Scientist: The target is the molybdopterin synthase sulfur carrier subunit from Prochlorococcus marinus: MKNNTSQIKVLLFAELSEKYGWDEKYLSLDLIEDKKAKSILKHININVAHQSIIVAINKEISSLEATVKDNDEVAFMPIFTGG

The starting nanobody, numbered sequentially along its chain, is: QVQLVESGGGLVQAGGSLRLSCAASGRISDNYNMGWYRQAPGKQRELVAAIIFREFTKYGDFVKGRFTISRGNAKNTVYLQMNSLSVEDTAVYYCAAISIRDFLGNVEDPSQWKYWGQGTQVTVSS

Backbone model:
């Protein structure tokens, strides 16, 4: 009965990790109704403009509109305003 | 401030392989995004591959598994392994870099890269 739950690994990088105080969490994918990467951000209460974030799924850069699957690794990285 | 030097280009027969190298020198931190672009005569410069945040990759659609970008053990070196080359891959290949602090998120836009090498020619003969 345990281990039948869909899970994803969520990673935060750079200033996101520093601001929110963690760098890795596991989440039940069942908590993400539409299974989209952008909805993971909402679930974990990371409130940044979507233009300020890059997502990678299983180490490949993807879209925040991408659908995640069971056992995916989802990494969020910040975009900096620079010169 | 930062100089990029490509190597490994040359003439190769279709179906063959080449490995390109790019070394960065000068005042550079460990936190640069790096990538490869190419430009054939009369065409726009297009993304071949990028590696950002030291480990996350993006490939141009035309690559389709034939090329692999990787980082060397040296902090500011990247490689492009190119396999199954065809005449359509003939181009000048450029290394590009930008600090993570200056990165605006669109790896496919050449204007978002601050440093460029002088390029290395790859010529694929039939």
């Amino acid at each position: 009965m345990k281990n039948n739950t869909s899970q994803i690994k969520v990673l935060l990088f750079a200033e996101l990790s520093e601001k929110y105080g963690w760098d890795e969490k596991y989440l039940s994918l069942d908590l993400i109704e539409d299974k989209k990467a952008k909805s993971i951000l909402k679930h974990i209460n990371i409130n940044v403009a979507h233009q300020s974030i890059i997502v990678a799924i299983n180490k490949e850069i993807s879209s925040l509109e991408a659908t995640v699957k069971d056992n995916d690794e989802v990494a969020f990285m910040p975009i900096f305003t620079g010169g | 401030q930062v100089q990029l030097v490509e190597s490994g280009g040359g003439l190769v027969q279709a179906g063959g392989s080449l490995r390109l190298s790019c070394a960065a020198s000068g005042r550079i931190s460990d936190n640069y995004n790096m990538g490869w672009y190419r430009q054939a005569p009369g065409k726009q410069r297009e993304l071949v591959a990028a590696i950002i945040f030291r480990e996350f990759t993006k490939y141009g659609d035309f690559v389709k598994g034939r090329f692999t970008i990787s980082r060397g053990n040296a902090k500011n070196t990247v490689y492009l392994q190119m396999n199954s080359l065809s005449v359509e891959d003939t181009a000048v290949y450029y290394c590009a870099a930008i600090s993570i602090r200056d990165f605006l998120g669109n790896v496919e836009d050449p204007s978002q890269w601050k440093y460029w090498g002088q390029g290395t020619q790859v010529t694929v003969s039939s």

Where does it sit?

Colleague: Its CDR2 lies against the target's strands and an adjoining loop, around A56, K59, I61 and M77, while CDR3 reaches target I54 and F80. Every structure and effect here rests on computed predictions, not measurement. Each trial is compared with the parent sequence, the best design so far.

Scientist: The first trial is I100W in CDR3, where the isoleucine rests against target F80. What happens?

Colleague: It is predicted to be harmless but brings no gain, so I100 stays. The tryptophan finds no lasting contact, suggesting that this link to F80 matters little.

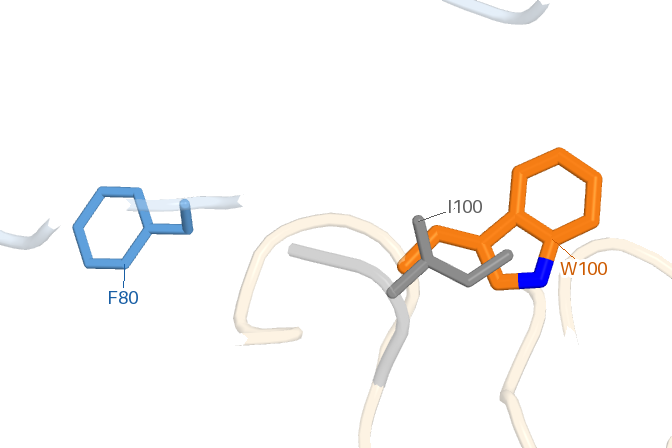
I100W near target F80, with the old side chain gray, the new one orange and target residues blue. The close-ups each come from a single predicted structure, whose polar contacts are dashed; some don't hold up in repeat predictions, and the text doesn't count them.

Scientist: What about F56D? That CDR2 ring lies against target F13, A56, K59, A75 and M77.

Colleague: It scores far below the parent sequence and is dropped. No reliable pose emerges, probably because aspartate puts a charge on a largely nonpolar patch.

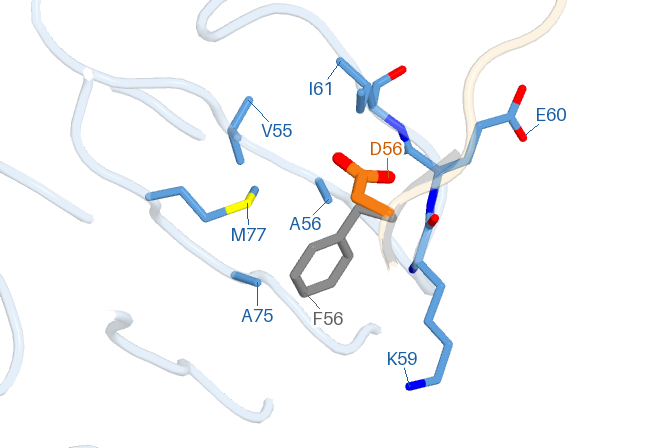
F56D laid onto the parent's pose, near target A56, K59, A75 and M77.

Scientist: And I52W+V107Y? Binder I52 meets target I54 and I61, while V107 grazes I61.

Colleague: The pair is computed to be unfavorable and is discarded. The binder's placement becomes uncertain. Larger rings may crowd the interface, but either mutation could be responsible.

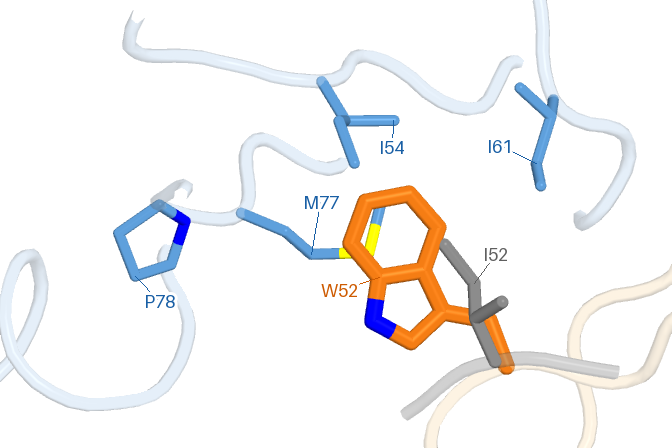
I52W laid onto the parent's pose, near target I54, I61, M77 and P78.

Scientist: R101M+F103V changes an arginine that brushes target F80 and a ring that rests on target I54. How does it fare?

Colleague: It is predicted to be harmful, so neither is kept. There is no dependable pose to inspect. Valine may cover less nonpolar surface, though its effect isn't isolated.

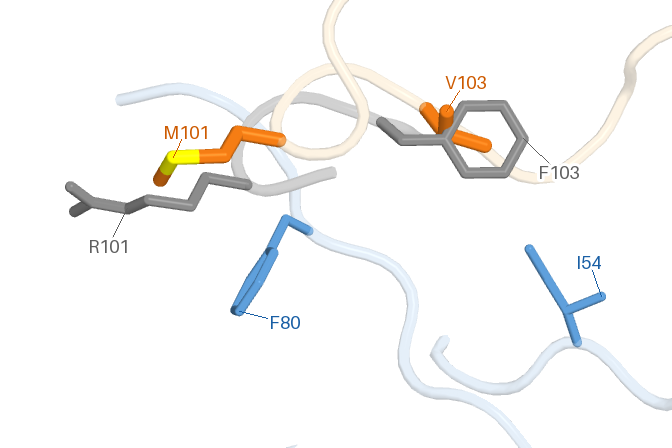
R101M+F103V beside target I54 and F80.

Scientist: F56V puts a small hydrophobic residue in place of the ring lying on target F13, A75 and M77. What follows?

Colleague: It scores below the parent sequence, and F56 stays. The pose is unresolved. With aspartate also losing, this position seems to need size as well as nonpolar character.

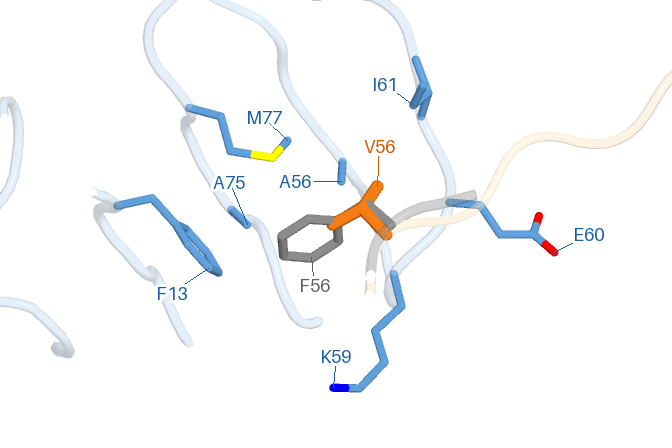
F56V among target F13, A56, A75 and M77.

Scientist: How about T57R+F103Y? Binder T57 makes backbone hydrogen bonds with target K59 and I61, and F103 contacts target I54.

Colleague: Together they are computed to be unfavorable and are left out. No clear arrangement is predicted. Arginine near target K59 might be repelled, or the tyrosine's hydroxyl might fit poorly.

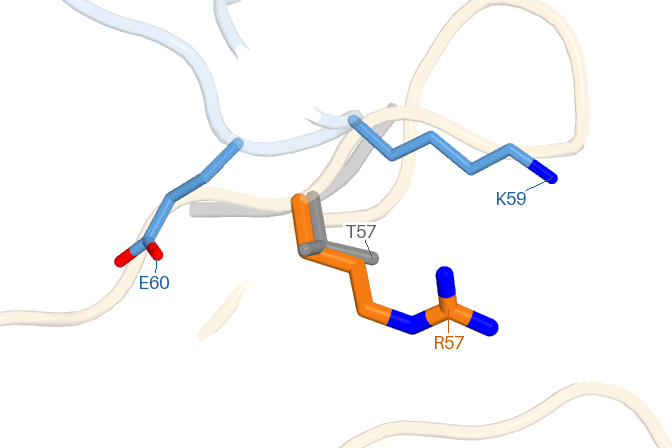
T57R near target K59 and E60.

Scientist: What does F53K do, where the CDR2 ring leans on target M77 and P78?

Colleague: Lysine is predicted to be harmful and isn't adopted. The binder has no settled placement, plausibly because a charge suits those nonpolar neighbors poorly.

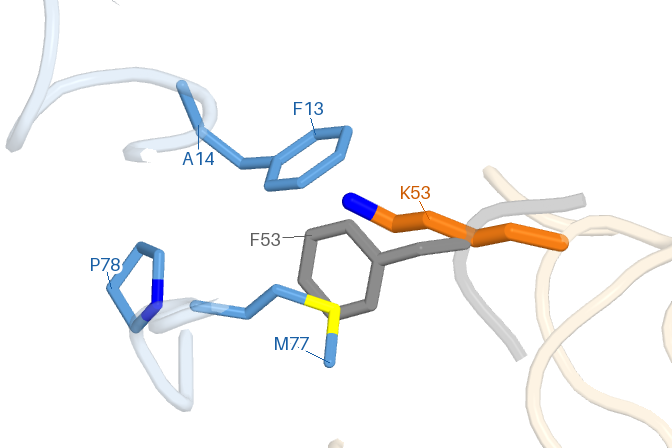
F53K near target F13, A14, M77 and P78.

Scientist: E55Y replaces a CDR2 glutamate that forms a salt bridge with target K59. What is the result?

Colleague: It scores far above the parent sequence and is carried forward. Y55 lies against target L11, F13, K59, E73 and A75, and hydrogen-bonds to E73. Covering that strand surface while satisfying the hydroxyl probably outweighs the salt bridge.

Its neighbors adjust too. Binder F53 gains target A14 and F80, binder F56 trades target K59 for I54, and binder I52 loses target I61.

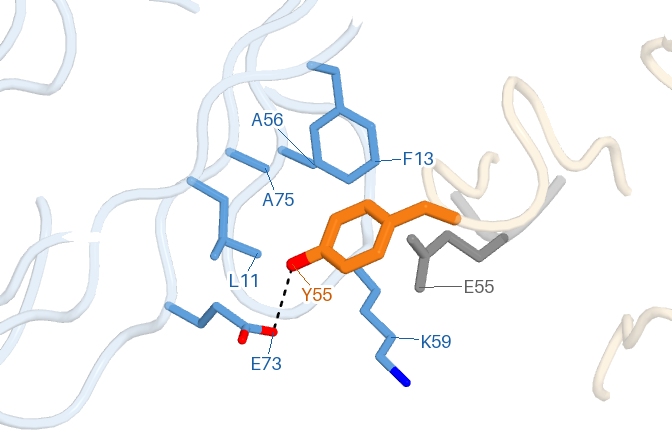
E55Y among target L11, F13, K59, E73 and A75.

Scientist: Then F53A+R101G? Binder F53 now contacts target F13, A14, M77 and F80, and R101 skims F80.

Colleague: The pair is predicted to be helpful, and both join the parent sequence. A53 only grazes target F13 and M77, while G101 still skims F80. The contacts don't explain the gain, and neither mutation can be credited alone.

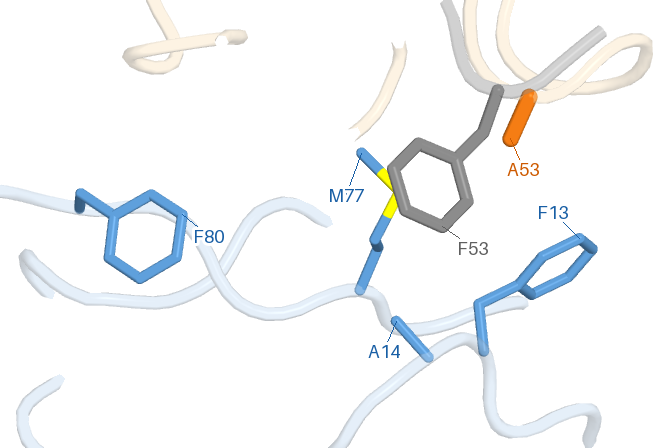
F53A beside target F13, A14, M77 and F80.

Scientist: Y55E restores glutamate where tyrosine covers target L11, F13 and A75 and bonds to E73. How does that compare?

Colleague: It is computed to be strongly unfavorable, so Y55 remains. The pose becomes unreliable. Glutamate likely gives up the ring's packing and brings a like charge near E73.

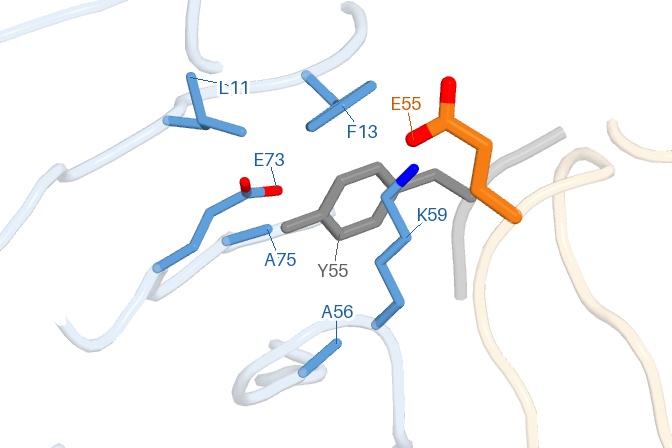
Y55E among target L11, F13, K59 and E73.

Scientist: And L104M, at a CDR3 leucine lightly touching target I79 and F80?

Colleague: It scores level with the parent sequence, which is unchanged. Methionine brushes target I79 and T81, apparently exchanging one marginal contact for another.

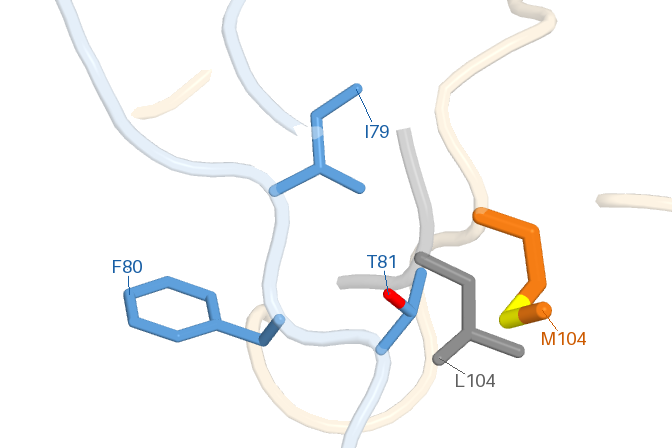
L104M near target I79, F80 and T81.

Scientist: What of F103P? In this parent sequence, the ring only skims target I54, M77, I79 and F80.

Colleague: Proline is predicted to be harmful and is set aside. It just reaches target G82. The ring's light contacts may add up, or proline may distort CDR3.

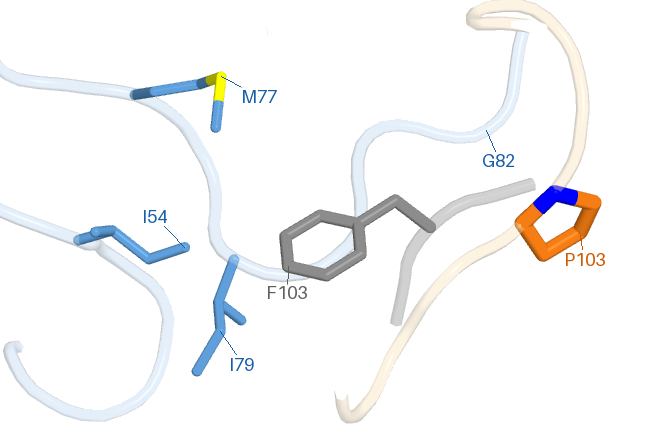
F103P with target I54, M77, I79 and G82.

Scientist: Y55W+T57Q changes the tyrosine bonded to target E73 and the threonine paired with the backbone of target K59 and I61. What happens?

Colleague: This scores far below the parent sequence, and both are rejected. No trustworthy pose results. Tryptophan is bulkier and lacks the hydroxyl, while glutamine may lose a further hydrogen bond that T57 makes to K59's backbone. Either could contribute.

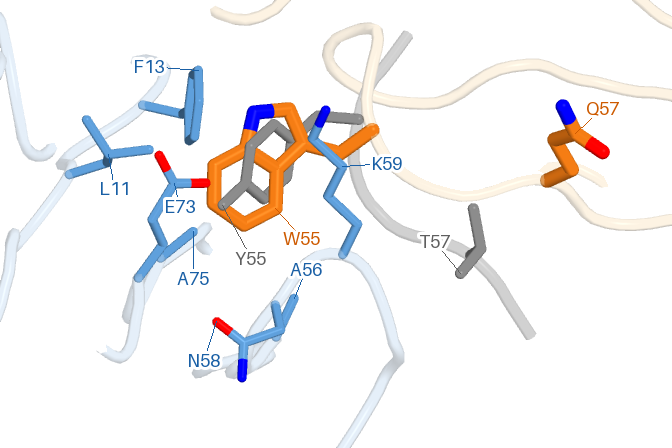
Y55W+T57Q near target L11, F13, N58, K59 and E73.

Scientist: How does F103Y do alone, given the phenylalanine's light contacts with target I54, M77, I79 and F80?

Colleague: It is computed to be unfavorable, so F103 stays. The tyrosine settles against target M77, and binder K58 gains target I61, so the contacts don't account for the loss. Perhaps a hydroxyl is costly in these nonpolar surroundings.

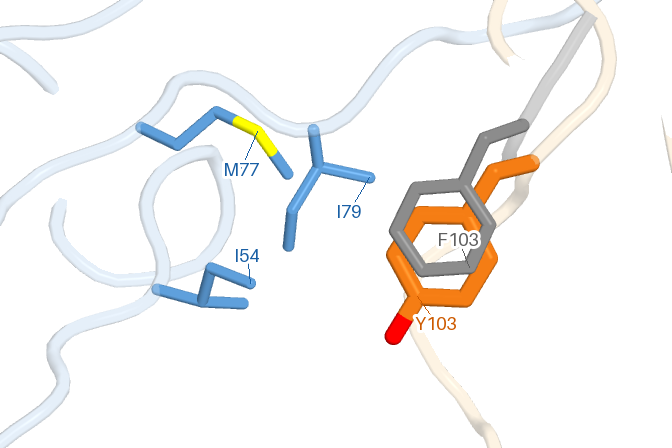
F103Y beside target I54, M77 and I79.

Scientist: G105F adds a ring where a CDR3 glycine just reaches target I79. What is the effect?

Colleague: It is predicted to be very harmful and isn't kept. The ring does press against I79, but the loop may need glycine's small size or backbone freedom.

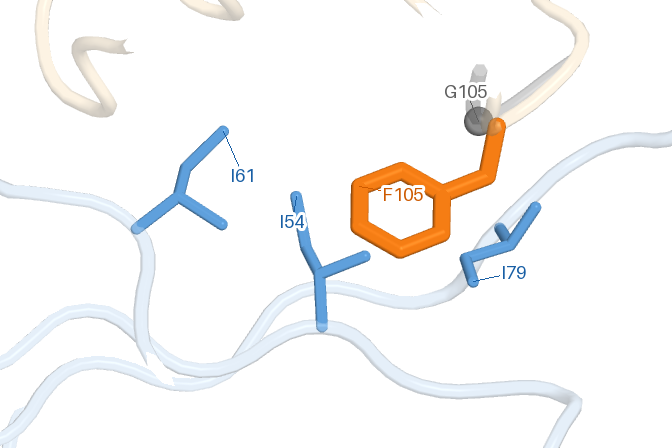
G105F near target I54, I61 and I79.

Scientist: What about I100E? By now the isoleucine has no stable contact with the target.

Colleague: Glutamate is computed to be favorable and enters the parent sequence. It makes no stable contact either, so the interface offers no explanation. A charged residue may simply suit a solvent-facing position.

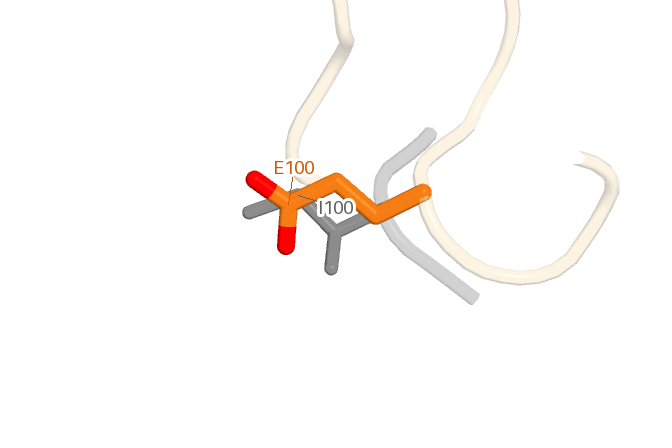
I100E, with no target residue close enough to draw.

Scientist: And A53L, where alanine grazes target F13 and M77?

Colleague: It scores about the same, and A53 is retained. Leucine sits more fully against both, while binder F56 loses contact with target V55. Those changes may cancel.

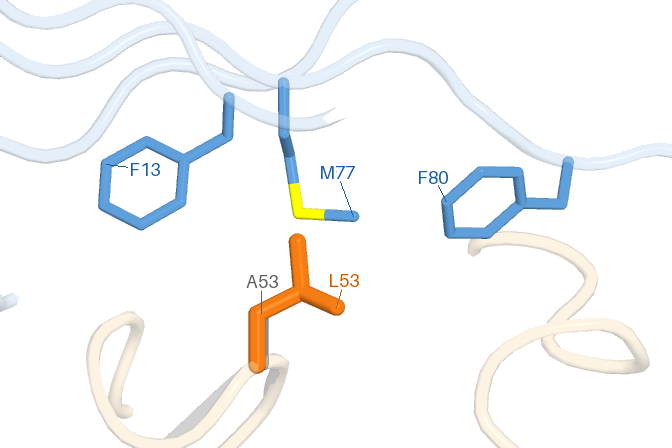
A53L beside target F13, M77 and F80.

Scientist: Y55D+D102E alters the tyrosine on target L11, F13 and E73, plus a CDR3 aspartate with no lasting target contact. How does it fare?

Colleague: The pair is computed to be highly unfavorable and is dropped. Its placement is uncertain. Y55D is the likelier cause, by analogy with Y55E, though this trial doesn't separate them.

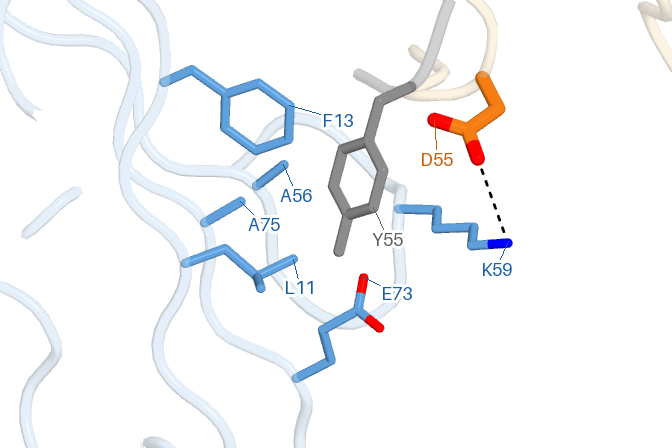
Y55D among target L11, F13, K59 and E73.

Scientist: What does Y59R+G101P do? Binder Y59 brushes target E60, and binder G101 brushes target F80.

Colleague: It is predicted to be harmless, without improving matters, so the parent sequence stands. R59 forms a salt bridge with E60, and P101 has no persistent contact. The bridge may be too exposed to add much, or proline may offset it.

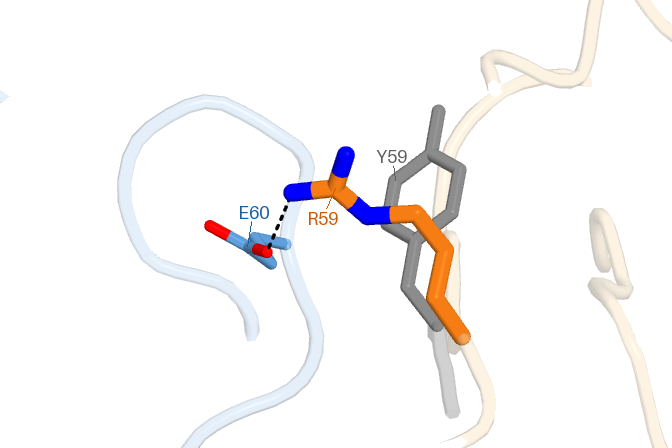
Y59R beside target E60.

Scientist: Which design is best overall?

Colleague: The one carrying F53A+E55Y+I100E+R101G, which scores far above the start and has a confidently predicted interface: QVQLVESGGGLVQAGGSLRLSCAASGRISDNYNMGWYRQAPGKQRELVAAIIARYFTKYGDFVKGRFTISRGNAKNTVYLQMNSLSVEDTAVYYCAAISEGDFLGNVEDPSQWKYWGQGTQVTVSS

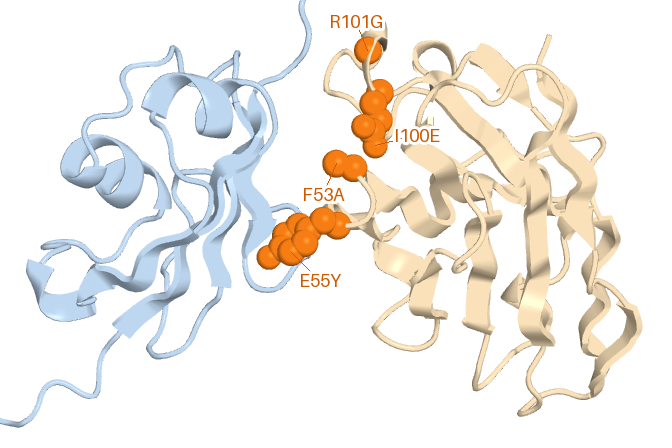
The final complex, with the target pale blue, the binder pale orange and side chains differing from the start as orange spheres.

Scientist: So what does this target want from a binder?

Colleague: The predictions favor two aromatic residues in CDR2. Tyrosine at 55 covers target L11, F13 and A75 and hydrogen-bonds to E73. Phenylalanine at 56 fills the neighboring nonpolar patch, including target I54, A56, I61, F76 and M77. Beside them, binder T57 pairs with the backbone of target K59 and I61, while binder I52 and F103 rest on target M77.

Elsewhere on the binder, they favor alanine or leucine at 53, glutamate at 100, phenylalanine over tyrosine or proline at 103, and glycine over a ring at 105. They disfavor acidic residues at 55 or 56, a small side chain at 56 and lysine at 53. Extra contacts at the rim bring no dependable predicted gain.